# A minibinder at the tryptophan loop of an iron-trafficking protein

A tryptophan, flanked by two prolines in a loop, marked the site on our target, a probable Fe(2+)-trafficking protein from a Myxococcales bacterium.

The target sequence: MAKTVMCAKLKKELEGLEKAPWPGEIGARILAEISKEAWGLWLENAKMIINEYRLNLATPEAQKIIVEQMTSFLFDDSAKALPTEYVPTKEGS

The starting binder, 86 residues long: QSLEEAFEKMIREGNGFLIFLLLEQIIDQYDDPEIRRLAREILRLFGIENPFAADSFAEYARENPSNVERAIRLFRRLKELIERQQ

Modelled complex:
Amino acid sequence: MAKTVMCAKLKKELEGLEKAPWPGEIGARILAEISKEAWGLWLENAKMIINEYRLNLATPEAQKIIVEQMTSFLFDDSAKALPTEYVPTKEGS
Amino acid sequence: QSLEEAFEKMIREGNGFLIFLLLEQIIDQYDDPEIRRLAREILRLFGIENPFAADSFAEYARENPSNVERAIRLFRRLKELIERQQ
Repeated sequence: MAKTVMCAKLKKELEGLEKAPWPGEIGARILAEISKEAWGLWLENAKMIINEYRLNLATPEAQKIIVEQMTSFLFDDSAKALPTEYVPTKEGS
Repeated sequence: QSLEEAFEKMIREGNGFLIFLLLEQIIDQYDDPEIRRLAREILRLFGIENPFAADSFAEYARENPSNVERAIRLFRRLKELIERQQ
């Protein structure tokens, strides 16, 4: 049974993952800081990125993009649903 | 060369989530029922049929080397079918 974590993505204590979902230091951080729910959100976002950009996951280039997107999605507080290809924001403020 | 070798590398690195994404991509990308069947069979052999099962893959792969070897052979056949569609 997974323990709770203070989810860095969702900003509340939620059920965590049982084991690291990615090897190495990145996986350890995800296990420590990301809830099961937030991991599920990343899964859906990852599927959309792969399909939209037609990534060939067998290539190191695509795998690097996935790692960068995973890190940004889970730990960058700026955008929940934004794609990797940042669209410039018109500042009207 | 590269597709099969990339798959084997993901296994050696213990990255079940990336393997899950790769196989799901193949299922999504190809209408061929045999391609989809093989991809789903590999997911079953690895025990990563759902997205959260992938978080335990590294330990599963070490404990089930015969399933890993069988999955690699299935992936080779899957690669052959994919190449015929190219």

Every structure and binding outcome here came from computation, with nothing measured.

The binder's second helix lay against the target's Trp22, Leu43 and Ile50, while its fourth reached the target's Lys19, Pro21 and Trp39. Each binder mutant was built on, and compared with, the best design so far: the baseline.

## Asp52 and Glu84

Aspartate in place of Phe52, with glutamate in place of Arg84, left predicted binding essentially unchanged. The fourth-helix phenylalanine had covered target Lys36, Trp39 and Gly40, whereas aspartate only grazed Lys36. Position 84 made no lasting contact. Binder Leu3 newly reached target Ala58, perhaps compensating. The baseline stayed.

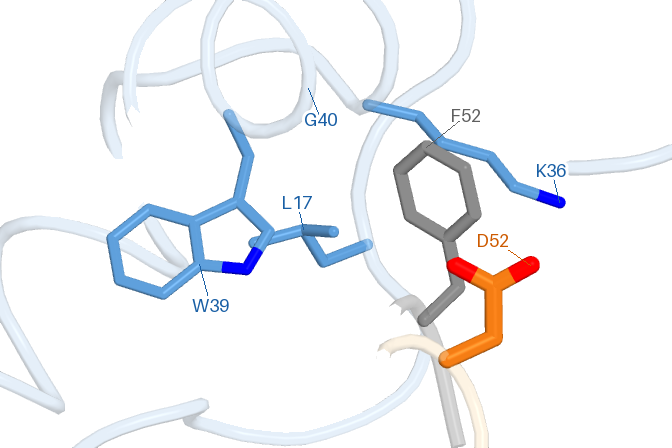
Aspartate (orange) in place of Phe52 (gray), beside target Lys36, Trp39 and Gly40 (blue). Only one of the repeated predictions is pictured each time, with dashes for its possible hydrogen bonds; the text follows the consensus of the predictions, so the two can differ.

## Val25 and Leu59

Valine in place of Gln25 and leucine in place of Glu59 were predicted to impair binding. Valine still touched target Ile50 but could not reproduce glutamine's hydrogen bond to the backbone of target Leu55. Leucine gave up a salt bridge with target Lys19. Either polar loss could have mattered.

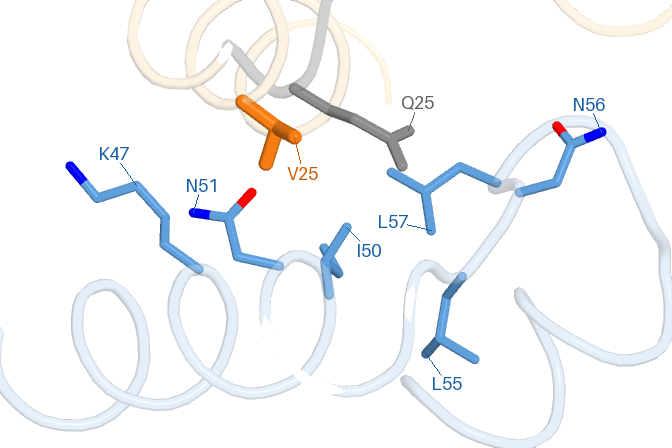
Valine in place of Gln25, near target Ile50 and Leu55.

## Asp15 and Lys18

With aspartate in place of Asn15 and lysine in place of Leu18, predicted binding was severely impaired. Both original residues had rested against target Trp22, and the mutant could not be placed reliably. Burying charges beside that ring was probably costly.

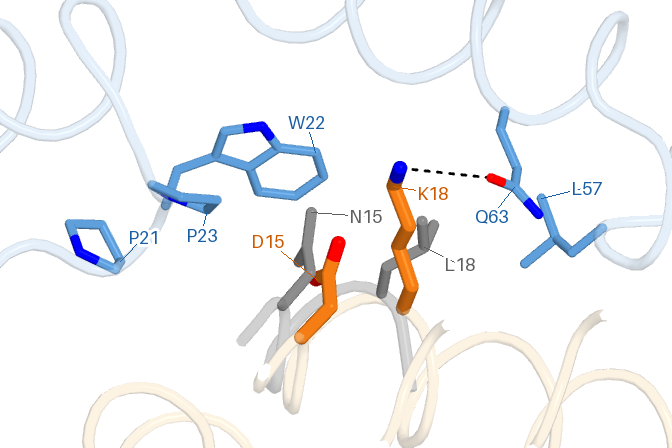
Aspartate and lysine in place of Asn15 and Leu18, around target Trp22.

## Glu21, Lys25 and Asp59

Glutamate in place of Leu21, lysine in place of Gln25 and aspartate in place of Glu59 were predicted to impair binding. Glutamate lost target Ala46 and set a charge against nonpolar Ile50, while lysine lost the backbone hydrogen bond. Aspartate preserved the salt bridge, making the other two likelier causes.

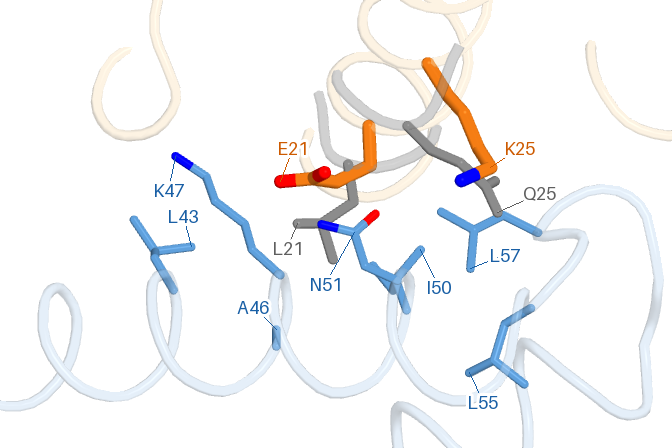
Glutamate and lysine in place of Leu21 and Gln25, near target Ala46, Ile50 and Leu55.

## Lys18, Thr24 and Val59

A mutant with lysine in place of Leu18, threonine in place of Glu24 and valine in place of Glu59 was predicted to impair binding greatly. No dependable complex emerged. Glu24 had only brushed target Lys47, so disturbed packing on target Trp22 and the missing charge opposite Lys19 seemed better explanations.

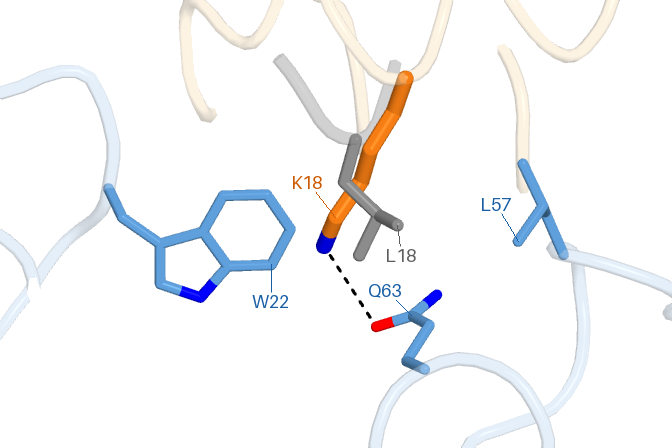
Lysine in place of Leu18, beside target Trp22, Leu57 and Gln63.

## Ile17, Leu55 and Asp59

Isoleucine in place of Phe17, leucine in place of Asp55 and aspartate in place of Glu59 were predicted to improve binding. On the second helix, isoleucine kept target Trp22 and Trp39, trading Trp42 and Leu43 for Pro21. On the fourth, leucine kept target Pro21 and added target Leu17, while aspartate maintained the salt bridge. More nonpolar surroundings plausibly suited the proline, though no substitution was tested alone. All three entered the baseline.

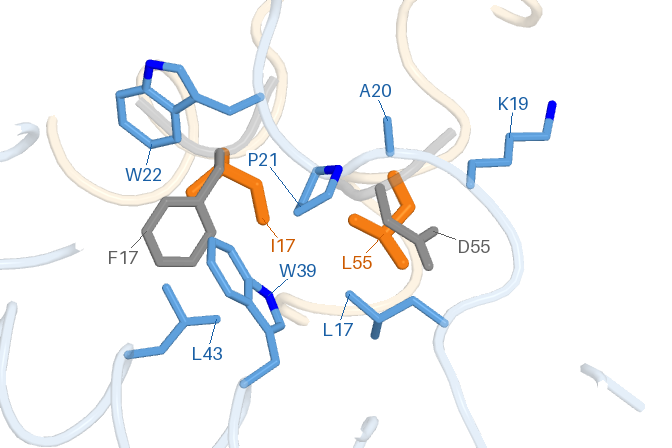
Isoleucine and leucine in place of Phe17 and Asp55, around target Leu17, Pro21 and Trp22.

## Lys6 and Ala55

Lysine in place of Ala6, alongside alanine in place of Leu55, sharply impaired predicted binding. The binder's placement became uncertain. Lysine may have crowded the first helix against target Ala58, and alanine offered less surface to target Leu17 and Pro21.

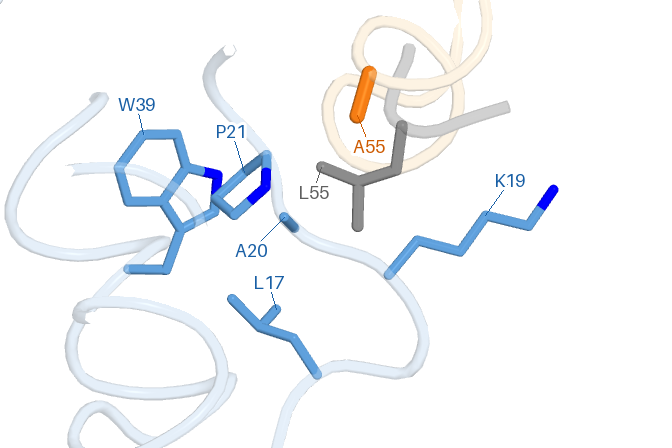
Alanine in place of binder Leu55, near target Leu17 and Pro21.

## Lys18 and Tyr59

Lysine in place of Leu18 and tyrosine in place of Asp59 were predicted to impair binding severely. Again there was no trustworthy arrangement. Tyrosine removed the charge facing target Lys19, but the recurring losses with Lys18 suggested that target Trp22 preferred a nonpolar partner there.

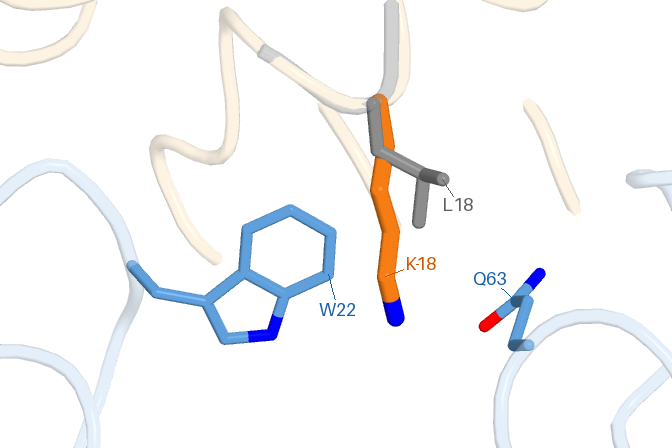
Lysine in place of Leu18, overlaid on the earlier design's pose beside target Trp22 and Gln63.

## Leu17 and Gly28

With leucine in place of Ile17 and glycine in place of Asp28, predicted binding was impaired. Leucine retained target Trp22 and Trp39 but exchanged Pro21 for Leu43. Glycine lost a faint touch on target Asn51 and may have loosened the second helix.

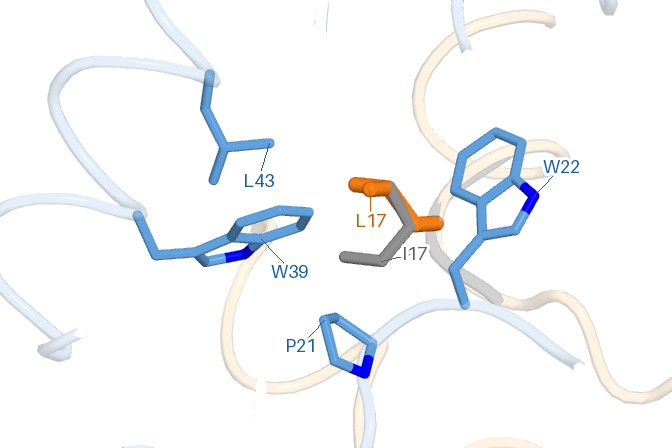
Leucine in place of Ile17, among target Pro21, Trp22, Trp39 and Leu43.

## Tyr10 and Val15

Tyrosine in place of Met10 and valine in place of Asn15 were predicted to impair binding greatly. Where methionine had barely reached, tyrosine hydrogen-bonded to target Gln63 and the Leu57 backbone. However, position 15 lost target Trp22, binder Ile17 lost target Pro21, and binder Leu18 lost target Gln63. The new bonds apparently could not repay that packing.

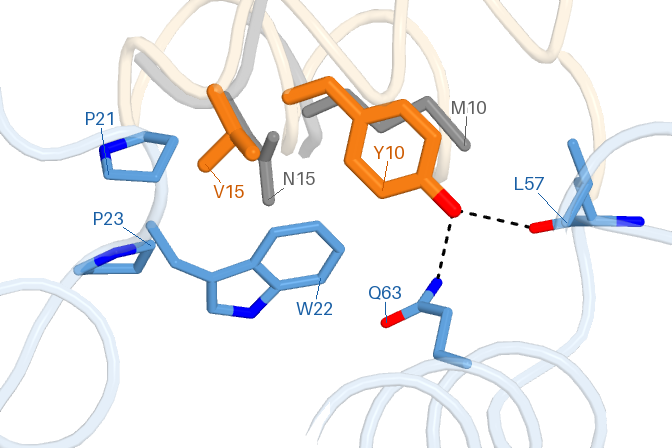
Tyrosine and valine in place of Met10 and Asn15, near target Trp22, Leu57 and Gln63.

## Met21 and Gly66

Methionine in place of Leu21, paired with glycine in place of Ser66, was predicted to improve binding. Leucine had pressed against target Ile50, while methionine only skimmed Leu43, Ala46 and Leu57. Position 66 stayed off the interface. Binder Gln1 gained target Pro60, but other packing disappeared, so the contacts offered no clear explanation. Both substitutions were carried forward.

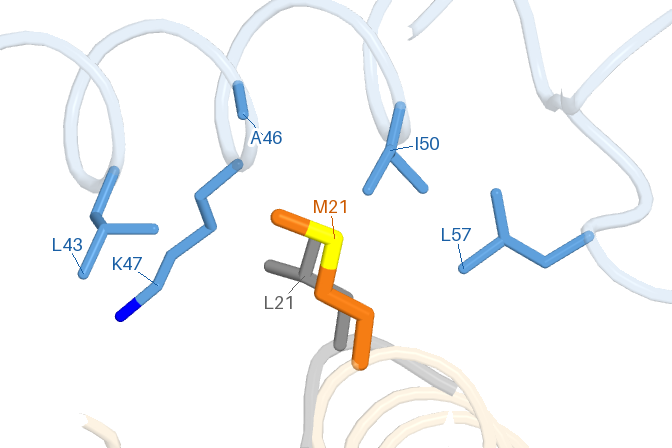
Methionine in place of Leu21, among target Leu43, Ala46, Ile50 and Leu57.

## Leu15 and Gly25

Leucine in place of Asn15 and glycine in place of Gln25 strongly impaired predicted binding. The complex could not be modelled confidently. Asparagine had nestled against target Trp22 and Pro23, and glutamine had hydrogen-bonded to the target backbone, so two separate anchors may have been disturbed.

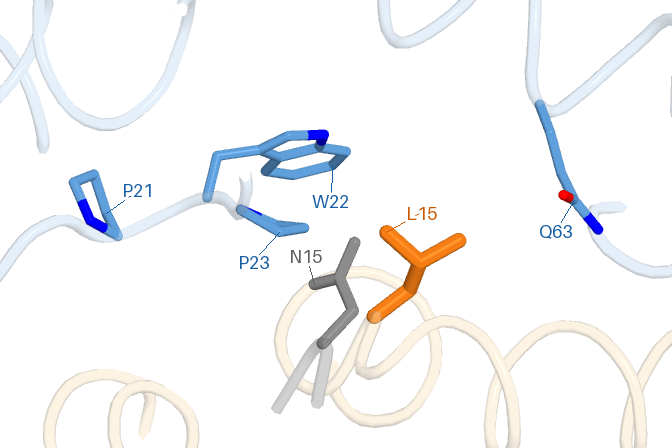
Leucine in place of Asn15, near target Trp22, Pro23 and Gln63.

## Ser1 and Leu15

Serine in place of Gln1, with leucine in place of Asn15, was predicted to impair binding severely. Serine lost target Pro60, yet leucine still met target Trp22 and Pro23. The contacts hardly explained so large a drop; perhaps asparagine supported the shape of the binder's loop.

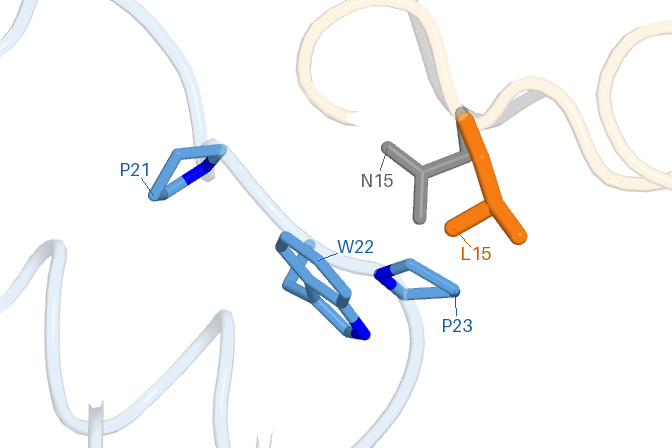
Leucine in place of Asn15, beside target Pro21, Trp22 and Pro23.

## Leu6 and Val18

With leucine in place of Ala6 and valine in place of Leu18, predicted binding was greatly impaired. No reliable binding geometry remained. Leucine may have been too bulky beside target Ala58, or valine too short to span target Trp22 and Gln63.

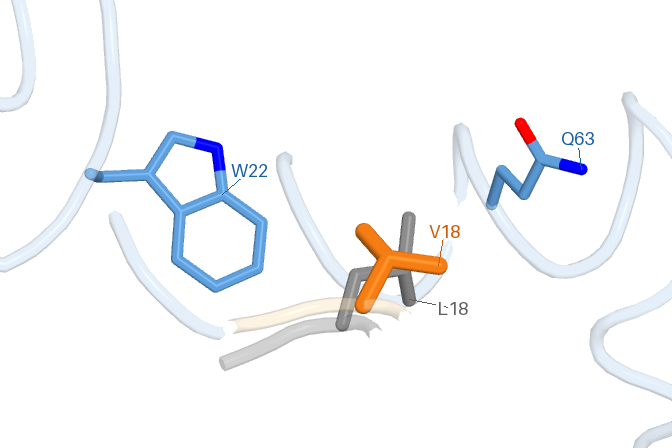
Valine in place of Leu18, beside target Trp22 and Gln63.

## Phe22, Tyr52 and Phe55

Phenylalanine in place of both Leu22 and Leu55, plus tyrosine in place of Phe52, was predicted to impair binding. Position 22 engaged target Leu57 and Ala58 more fully, and position 52 shifted from target Lys36 to Gly40 and Leu43. Position 55, though, lost target Pro21, possibly outweighing the gains.

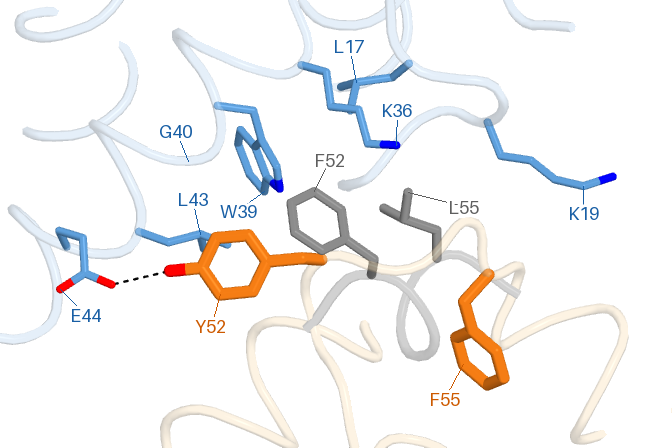
Tyrosine and phenylalanine in place of binder Phe52 and Leu55, near target Lys19, Gly40 and Leu43.

## Glu25, His55 and Ile56

Glutamate in place of Gln25, histidine in place of Leu55 and isoleucine in place of Ser56 sharply impaired predicted binding. The binder's position was unresolved. Charged glutamate could not donate a hydrogen bond as glutamine could, and histidine may have suited target Pro21 poorly. Ser56 had merely grazed target Lys19.

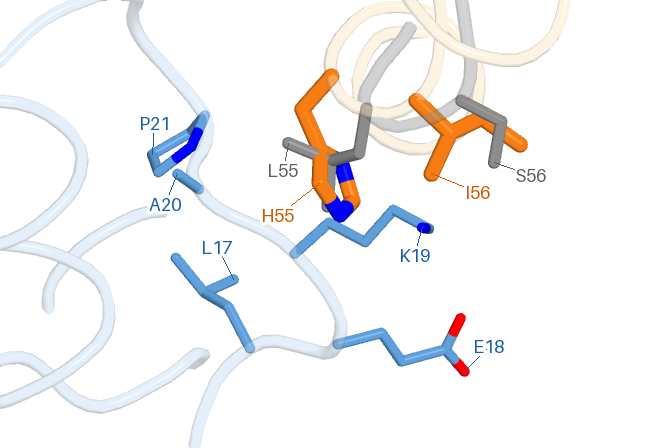
Histidine and isoleucine in place of binder Leu55 and Ser56, near target Lys19 and Pro21.

## Gln9 and Trp52

Glutamine in place of Lys9 and tryptophan in place of Phe52 were predicted to improve binding. In the baseline, phenylalanine had leaned only on target Lys36; the larger ring also covered Trp39 and Gly40. Position 9 made no lasting contact, so tryptophan was the likelier, though unisolated, contributor. Both were kept.

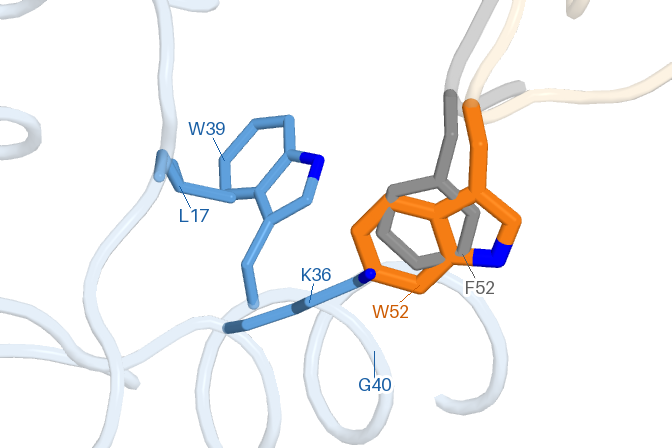
Tryptophan in place of Phe52, against target Lys36, Trp39 and Gly40.

## What the predictions favored

That mutant was the best overall, with predicted binding greatly improved over the start. It carried Gln9, Ile17, Met21, Trp52, Leu55, Asp59 and Gly66.

Its sequence: QSLEEAFEQMIREGNGILIFMLLEQIIDQYDDPEIRRLAREILRLFGIENPWAALSFADYARENPGNVERAIRLFRRLKELIERQQ

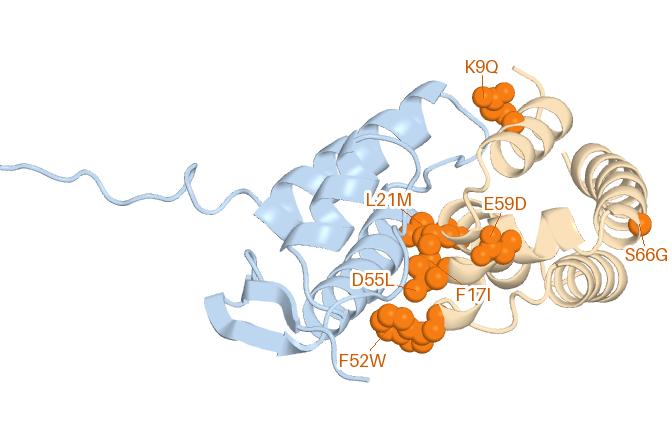
The final complex, with the target pale blue, the binder pale orange and side chains changed from the start as orange spheres.

Because substitutions always came in groups, individual preferences remained inferences. Around the target's Pro21, Trp22 and Pro23, the predictions favored asparagine at binder position 15 and aliphatic side chains nearby: isoleucine at 17 and leucines at 18 and 55. They also favored small alanine at 6, nonpolar methionine at 21 against target Ile50, glutamine at 25 for backbone hydrogen bonding, and an acid at 59 opposite target Lys19. Tryptophan suited position 52, although aspartate had been tolerated earlier.

The substitutions to avoid, by these predictions, were replacements of Asn15 or Leu18, bulk at 6, charge at 21 or 25, and those that sacrificed the salt bridge or the packing on target Pro21.